Edits to a minibinder against a Legionella hemerythrin domain-containing protein

The target was a hemerythrin domain-containing protein from Legionella, possibly a single domain of it.

Target sequence: MDIYDYLKKDHRKVSDLFKQFADAKTHERKKEIIDFLAQELLVHARSEQDTFYKLLESFNESKEEVLHGRKEHQDIEKQLKEVMNSMDSMADLEKKVQKLKEIVEHHVDEEESEIFDQAKDVLSEEDAYMIKEQMHDRKVQYYQNINI

Starting binder sequence: DSEYIARRLFLYELYDLVFDYKDEVLEAAKEAGDEEKAAEAKAFGAFLTDQIFDAFRKLKERYQARGGDDDEFDDFIISFFDFLENNQ

A model of the two together, with the target as the first chain:
Amino acid sequence: MDIYDYLKKDHRKVSDLFKQFADAKTHERKKEIIDFLAQELLVHARSEQDTFYKLLESFNESKEEVLHGRKEHQDIEKQLKEVMNSMDSMADLEKKVQKLKEIVEHHVDEEESEIFDQAKDVLSEEDAYMIKEQMHDRKVQYYQNINI
Amino acid sequence: DSEYIARRLFLYELYDLVFDYKDEVLEAAKEAGDEEKAAEAKAFGAFLTDQIFDAFRKLKERYQARGGDDDEFDDFIISFFDFLENNQ
């Protein structure tokens, strides 16, 4: 599995968790799902920034799109804080999660089109396998230490 | 806080197994154009994920019903997954 398939799989996990949040029938279950989703999003974003984005920043061709992607990661983290501050109201939680979903989906769409296209222009297939392994290792480290 | 970490570790390990199975079946069904099998995979994945969330809560409730301490249970879950990670 290369970095592109790895990232797409992560994005499908996030999409699955948003759907499970929407389908959950109780406030308690919605809170359980969003706690898990928040950790998945933070670990994904930070491990990606430390590895895939850091590598792409070294190329003039991809540097500006990666900076945009980093800004979108900041917007995601900011909205996650809004979500975590709204856990006691089901209506507020649902509203904040819907906004989070929109921000995440916009980011995913841009990453899987623009960033991937630019990455494929500057990275070899060997690079794509190597950077996936680095990102996976960083994710493992973050799962042990990340706090929201 | 220890309950949050214990719940996350439990969910992370089991959710990934269920998601990987469901995602593989779902992607194969989409390639074959089999909409019924795709819907079944989504529904079964959602059912199993819901059971995983319930399992952690029910295990803690059963431990408490036997006189167990909440903090001891959470520490046990954390220690168990640390053991699994270090003994792979």
């Amino acid at each position: 599995m290369d970095i592109y398939d790895y990232l797409k799989k992560d994005h499908r996990k996030v999409s699955d968790l948003f759907k499970q949040f929407a389908d959950a029938k109780t406030h308690e279950r919605k809170k359980e799902i969003i706690d898990f989703l928040a950790q998945e999003l933070l670990v994904h974003a930070r491990s990606e920034q430390d590895t895939f984005y850091k590598l792409l920043e070294s190329f003039n061709e991809s540097k500006e799109e990666v900076l945009h992607g980093r800004k979108e990661h900041q917007d995601i983290e900011k909205q996650l804080k809004e979500v975590m501050n709204s856990m006691d109201s089901m209506a507020d939680l649902e509203k904040k999660v819907q906004k989070l979903k929109e921000i995440v989906e916009h980011h995913v769409d841009e990453e899987e089109s623009e960033i991937f296209d630019q990455a494929k222009d500057v990275l070899s297939e060997e690079d794509a396998y190597m950077i996936k392994e680095q990102m996976h290792d960083r994710k493992v480290q973050y799962y042990q230490n990340i706090n929201i | 806080d220890s309950e949050y970490i214990a719940r996350r570790l439990f969910l992370y390990e089991l959710y990934d197994l269920v998601f990987d199975y469901k995602d593989e079946v779902l992607e194969a069904a989409k390639e074959a154009g089999d909409e019924e099998k795709a819907a079944e995979a989504k529904a079964f994945g959602a059912f199993l994920t819901d059971q995983i969330f319930d399992a952690f809560r029910k295990l803690k409730e059963r431990y408490q019903a036997r006189g167990g301490d909440d903090d001891e249970f959470d520490d046990f879950i954390i220690s168990f997954f640390d053991f699994l990670e270090n003994n792979q």

All structures and outcomes here are computed predictions, with no measured affinities behind them.

The first variant, Thr49→Asp in the binder's second helix, scored far below the starting sequence. Thr49 had rested against target Gln20, and the variant could not be placed reliably on the target. A carboxylate may be a poor substitute for a small neutral side chain there.

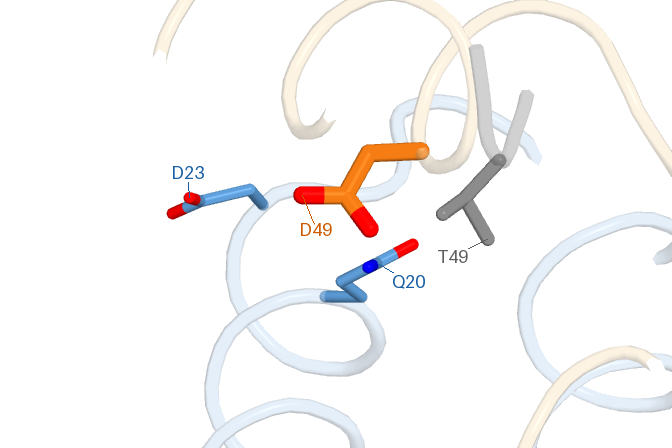
Thr49→Asp overlaid on the earlier pose near target Gln20 and Asp23, with the old side chain gray, the new one orange and target residues blue. The close-ups each come from a single predicted structure, whose polar contacts are dashed; the description keeps to bonds found in a majority of the models.

Ala46→Arg with Phe53→Ala underperformed in silico against the parent sequence, the best design so far. Ala46 had made no steady contact, whereas Phe53 had lain against target Arg29, Glu32 and Ile33. No dependable pose emerged. Removing the ring probably cost packing, although the new arginine may also have interfered.

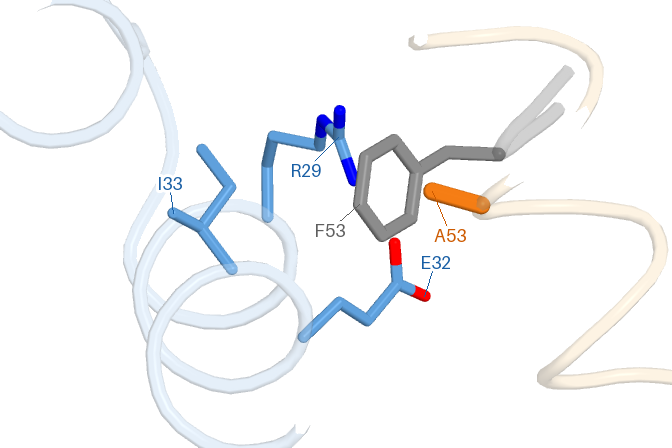
Phe53→Ala with target Arg29, Glu32 and Ile33.

Tyr15→Phe and Lys22→Arg, both in the first helix, were predicted to destabilize the complex severely. Tyr15 had fitted among target Lys13, Leu17 and Phe36 and hydrogen-bonded to target Asp16, which also formed a salt bridge with binder Lys22. Both partners of that aspartate changed at once, and without a reliable pose neither edit could be singled out.

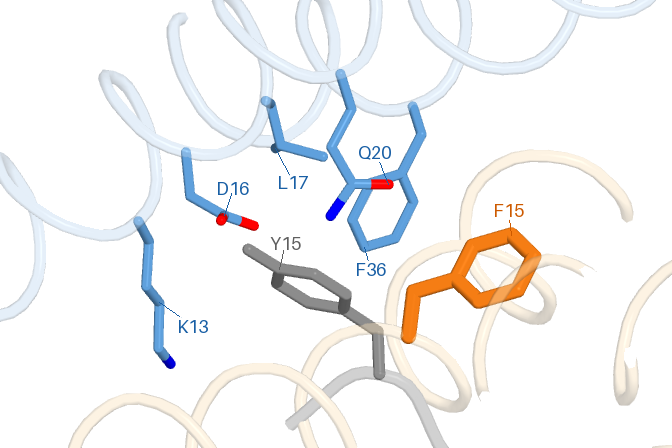
Tyr15→Phe overlaid on the parent pose among target Lys13, Asp16, Leu17, Gln20 and Phe36.

Tyr15→Leu with Asp16→Ser scored far below the parent sequence. The pair removed the tyrosine's ring and hydroxyl along with the binder charge that had paired with target Lys13. The binding mode became uncertain, perhaps because that lysine lost both a packing partner and a countercharge.

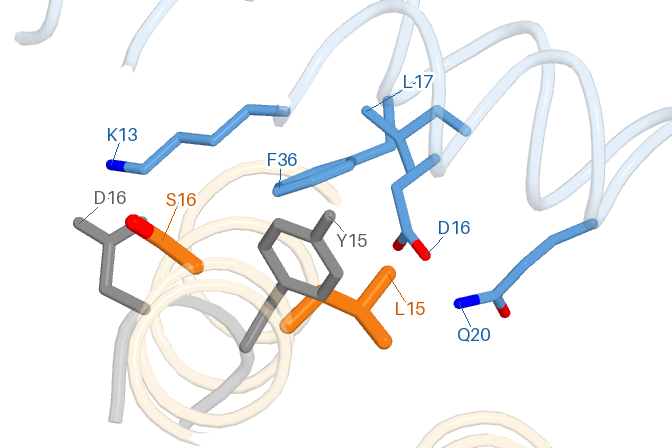
Tyr15→Leu and Asp16→Ser on the parent pose, with target Lys13, Asp16, Leu17, Gln20 and Phe36.

Combining Phe19→Lys with Thr49→Asn was predicted to be highly damaging. Phe19 had lain across target Lys9, Arg12, Lys13 and Asp16, and Thr49 against target Gln20. A lysine would plausibly be repelled by such a basic patch, but the variant had no clear placement and the asparagine may have contributed.

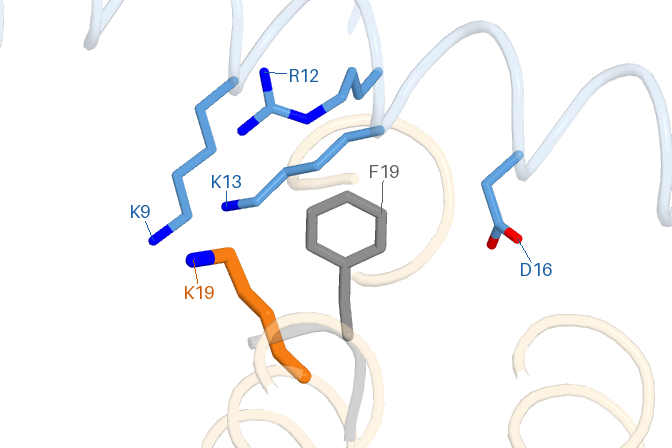
Phe19→Lys on the parent pose, with target Lys9, Arg12, Lys13 and Asp16.

Arg7→His with Phe53→Leu was predicted to be tolerated, scoring about level with the parent sequence. Position 7 lost its salt bridge to target Asp35, while Leu53 kept target Arg29 and exchanged Glu32 and Ile33 for Phe36. The binder shifted: its Ile5 and Leu9 reached target Gln144 and Tyr143, while contacts with target Gln39 were lost and binder Leu11 left Phe36. The Arg7 salt bridge thus seemed dispensable and leucine adequate at 53, but neither edit was kept.

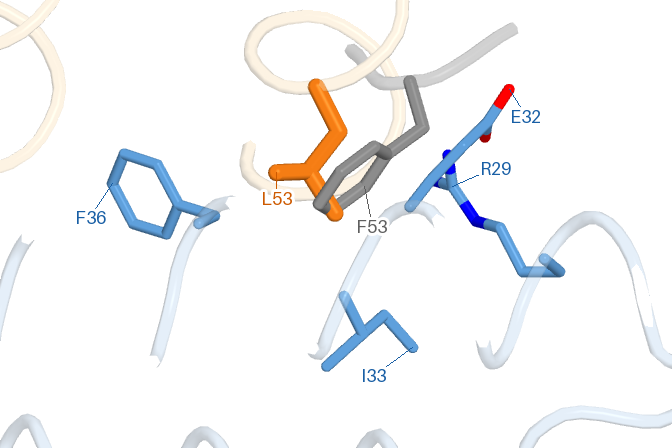
Phe53→Leu with target Arg29, Glu32, Ile33 and Phe36.

The variant carrying Phe19→Arg and Phe53→Tyr underperformed heavily in silico. It gave no trustworthy pose. A positive charge had again replaced the ring facing the target's basic patch, though the hydroxyl added near target Ile33 could also have been costly.

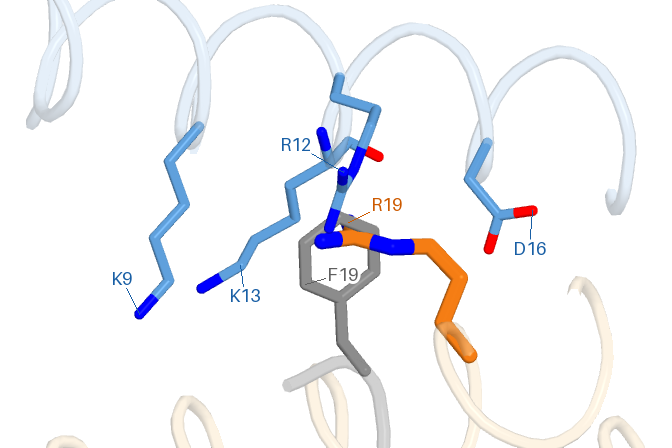
Phe19→Arg with target Lys9, Arg12, Lys13 and Asp16.

Tyr15→Asn with Asp54→Gln scored below the parent sequence. Asparagine is too small and polar to pack as a tyrosine does, and glutamine lacks the charge that had paired Asp54 with target Arg29. Either loss might explain why no settled pose was found.

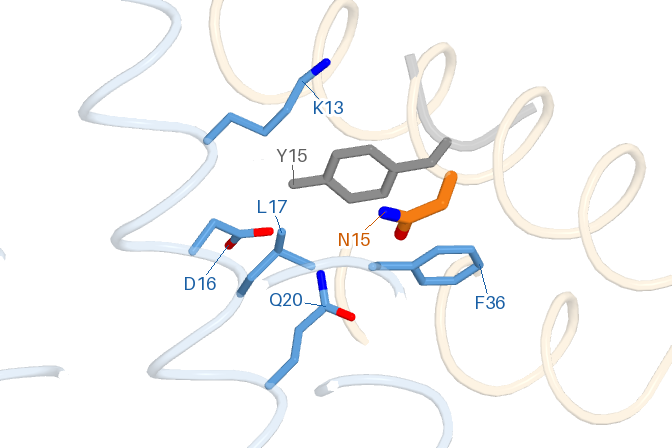
Tyr15→Asn with target Lys13, Asp16, Leu17, Gln20 and Phe36.

Tyr15→Trp with Phe56→Tyr was predicted to stabilize the complex, and this variant became the parent sequence. Trp15 gave up the hydrogen bond to target Asp16 but kept the packing against Lys13, Leu17 and Phe36 and extended to Glu40. Position 56 had no steady contact before or after. Elsewhere, the backbone of binder Ala46 bonded to target Gln20, binder Phe53 reached target Phe36, and binder Tyr4 and Arg57 disengaged. The gain could have come from either edit or from these wider adjustments.

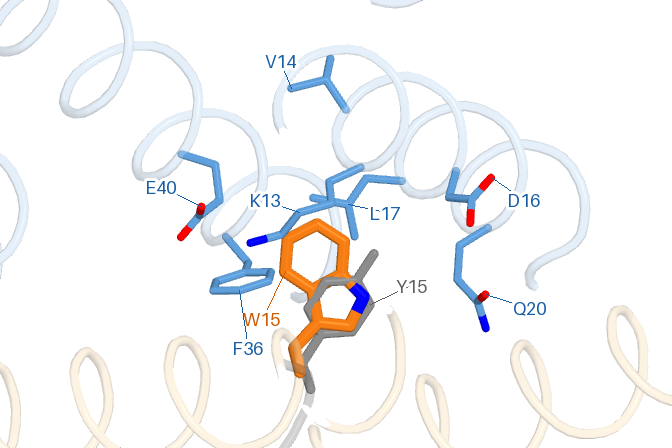
Tyr15→Trp with target Lys13, Val14, Asp16, Leu17, Gln20, Phe36 and Glu40.

Tyr12→Phe, in the first helix, underperformed the new parent sequence in silico. The ring still met target Tyr143, but the bond from binder Ala46 to target Gln20 disappeared. The hydroxyl appeared to matter, although its local contacts did not show why.

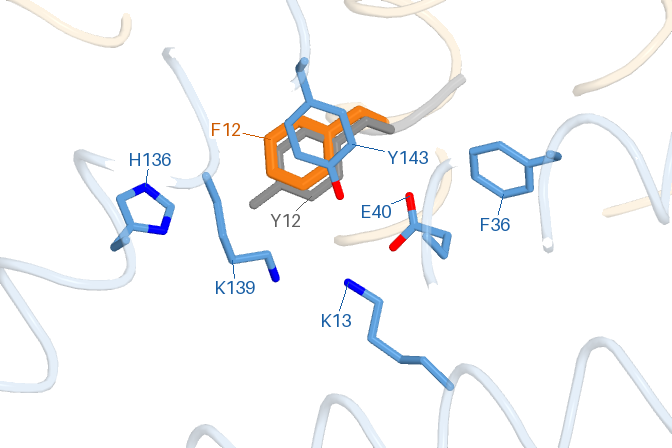
Tyr12→Phe with target Lys13, Phe36, Glu40, His136, Lys139 and Tyr143.

Trp15→Tyr with Arg57→Ser outperformed the parent sequence in silico, and both edits were carried forward. The restored tyrosine lost target Glu40, kept the other packing, and hydrogen-bonded to target Asp16 and the backbone of Lys13. Binder Tyr12 also gained target Lys139. Neither residue at 57 made steady contact, though serine may have eased repulsion near target Arg29. The shares of the two edits were unknown, but tryptophan was evidently not needed to score above the start.

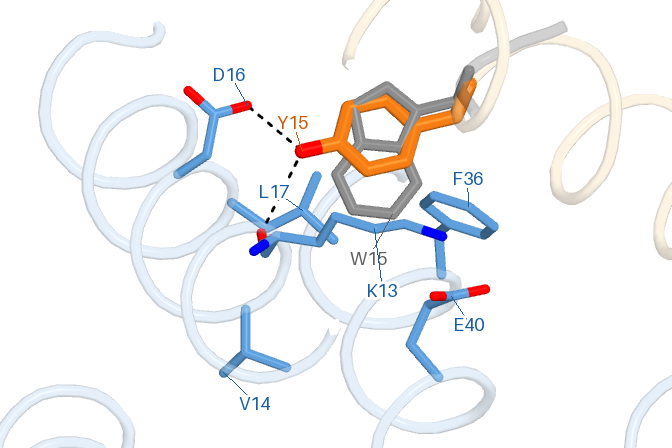
Trp15→Tyr with target Lys13, Val14, Asp16, Leu17, Phe36 and Glu40.

Arg8→Asp with Phe53→Arg was predicted to destabilize the complex greatly. In the first helix, Arg8 had touched target Gln39 and Tyr143 and bonded to the backbone of Tyr142. Phe53 had covered target Arg29, Glu32, Ile33 and Phe36. The variant had no reliable pose, possibly because aspartate lacked the reach, or because arginine brought a charge to a partly nonpolar site that already held one of the same sign.

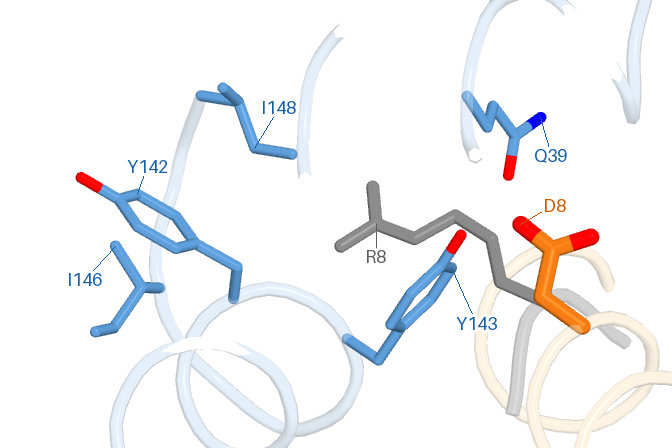
Arg8→Asp on the parent pose, with target Gln39, Tyr142, Tyr143, Ile146 and Ile148.

Leu11→Phe with Tyr15→Phe scored below the parent sequence. Leu11 had packed against target Phe36, which the larger Phe11 only grazed. Phe15 retained the tyrosine's packing but none of its hydrogen bonds. The binder also moved, bringing its Asp16 near the like-charged target Glu40. Added bulk, the missing hydroxyl or both may have displaced the first helix.

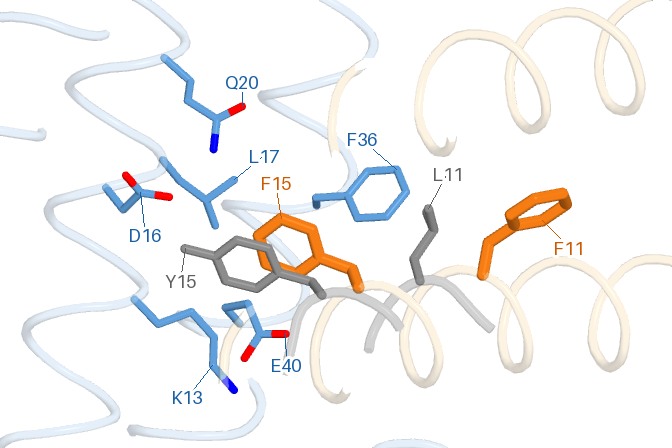
Tyr15→Phe and Leu11→Phe with target Lys13, Asp16, Leu17, Gln20, Phe36 and Glu40.

On its own, Asp20→Tyr in the first helix was predicted to be very damaging. A salt bridge to target Lys9 gave way to simple packing, binder Phe19 lost that lysine, and binder Arg8 lost target Tyr142 and Tyr143. This suggested that a ring could not stand in for the negative charge here.

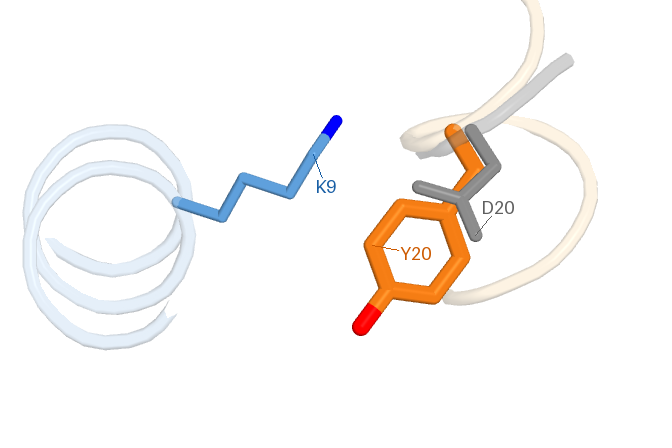
Asp20→Tyr with target Lys9.

Asp82→Arg, in the third helix, scored about the same as the parent sequence and was not adopted. Aspartate had hydrogen-bonded to target Gln144, while arginine lay against that residue and bonded to its backbone. The neutral partner probably explained why either charge was acceptable.

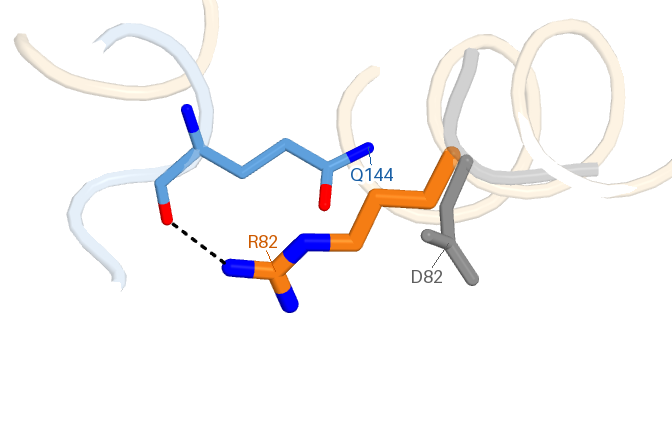
Asp82→Arg with target Gln144.

Tyr4→Ser with Tyr15→Met underperformed by a wide margin in silico. Position 4 had no steady contact in either form. Met15 held only target Phe36, losing Lys13, Leu17 and the hydrogen bonds, and binder Arg8, Tyr12 and Ala46 also shed contacts. Methionine was the likelier cause, though it was not tested alone.

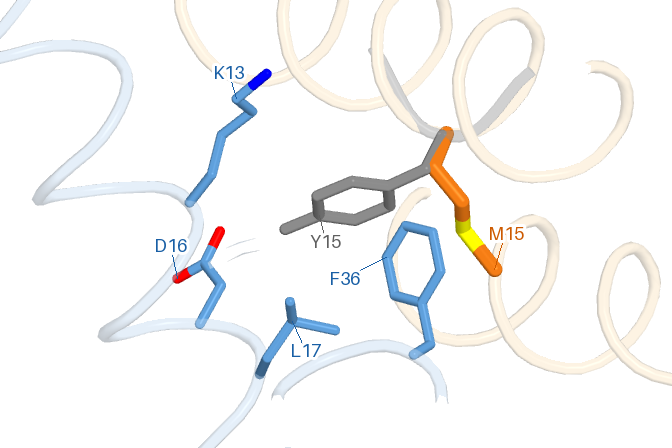
Tyr15→Met with target Lys13, Asp16, Leu17 and Phe36.

Asp23→Glu, in the first helix, was predicted to be advantageous and entered the parent sequence. Both acids formed a salt bridge with target Arg12, so the contacts alone did not explain the gain. The extra methylene may have allowed a more relaxed geometry.

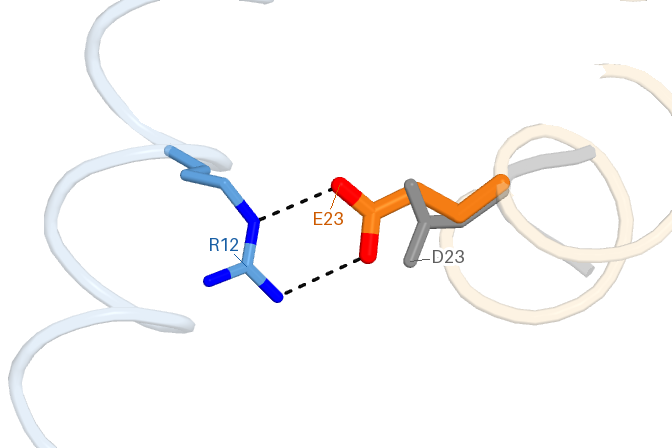
Asp23→Glu with target Arg12.

Lys22→Arg with Asp50→Asn scored far below the parent sequence. Lys22 had paired with target Asp16, and Asp50, in the second helix, with target Arg29. No dependable pose remained. Neutralizing Asp50 was a plausible cause, but both variants containing Arg22 had fared very poorly, so that edit could not be assumed harmless.

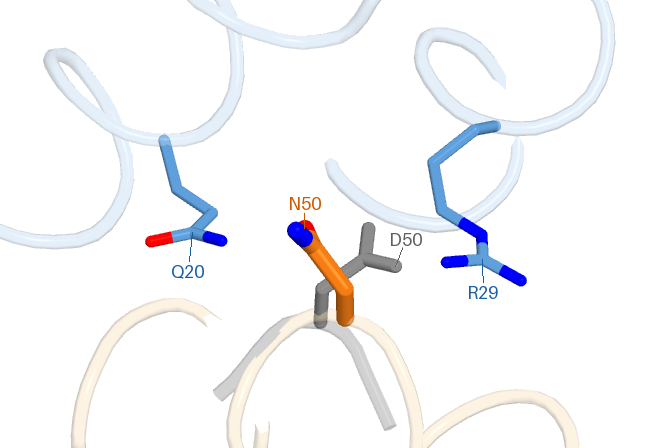
Asp50→Asn on the parent pose, with target Gln20 and Arg29.

The best design overall carried Asp23→Glu, Phe56→Tyr and Arg57→Ser. It scored far above the start and had a confidently predicted interface.

Final binder sequence: DSEYIARRLFLYELYDLVFDYKEEVLEAAKEAGDEEKAAEAKAFGAFLTDQIFDAYSKLKERYQARGGDDDEFDDFIISFFDFLENNQ

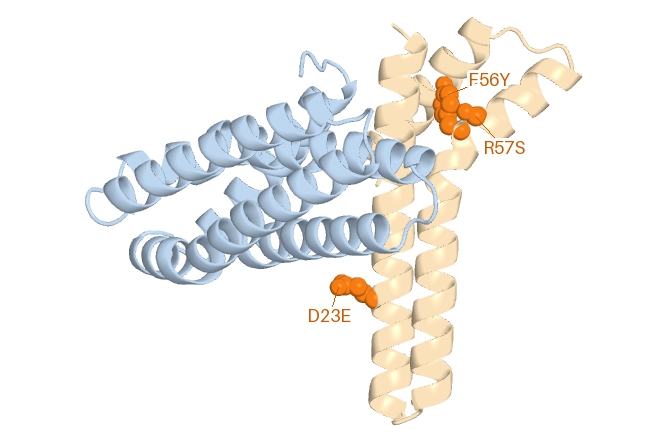
The final complex, with the target pale blue, the binder pale orange and side chains that differ from the start as orange spheres.

The predictions favored a first helix with aromatic side chains flanked by matching charges. At binder position 15 that meant a large ring with a hydrogen-bond donor against target Lys13, Leu17 and Phe36, with tyrosine also reaching Asp16. Binder Phe19 covered the basic patch, while binder Asp16, Asp20 and Glu23 paired with its lysines and arginine, and binder Lys22 met target Asp16. Single edits supported tyrosine over phenylalanine at 12, aspartate over tyrosine at 20 and glutamate over aspartate at 23. Binder Arg8 and Leu11 also stayed, on the weaker evidence of paired edits.

On the binder's second helix, the predictions favored neutral Thr49 by target Gln20, a sizeable hydrophobic residue at 53, and acids at 50 and 54 facing target Arg29. Tyr56 and Ser57 accompanied gains without steady contacts of their own, and positions 7 and 82 appeared permissive. The changes to avoid were aspartate at 49, tyrosine at 20 and, judging only from paired edits, a positive charge at 19 or 53, arginine at 22, and phenylalanine or a nonaromatic residue at 15.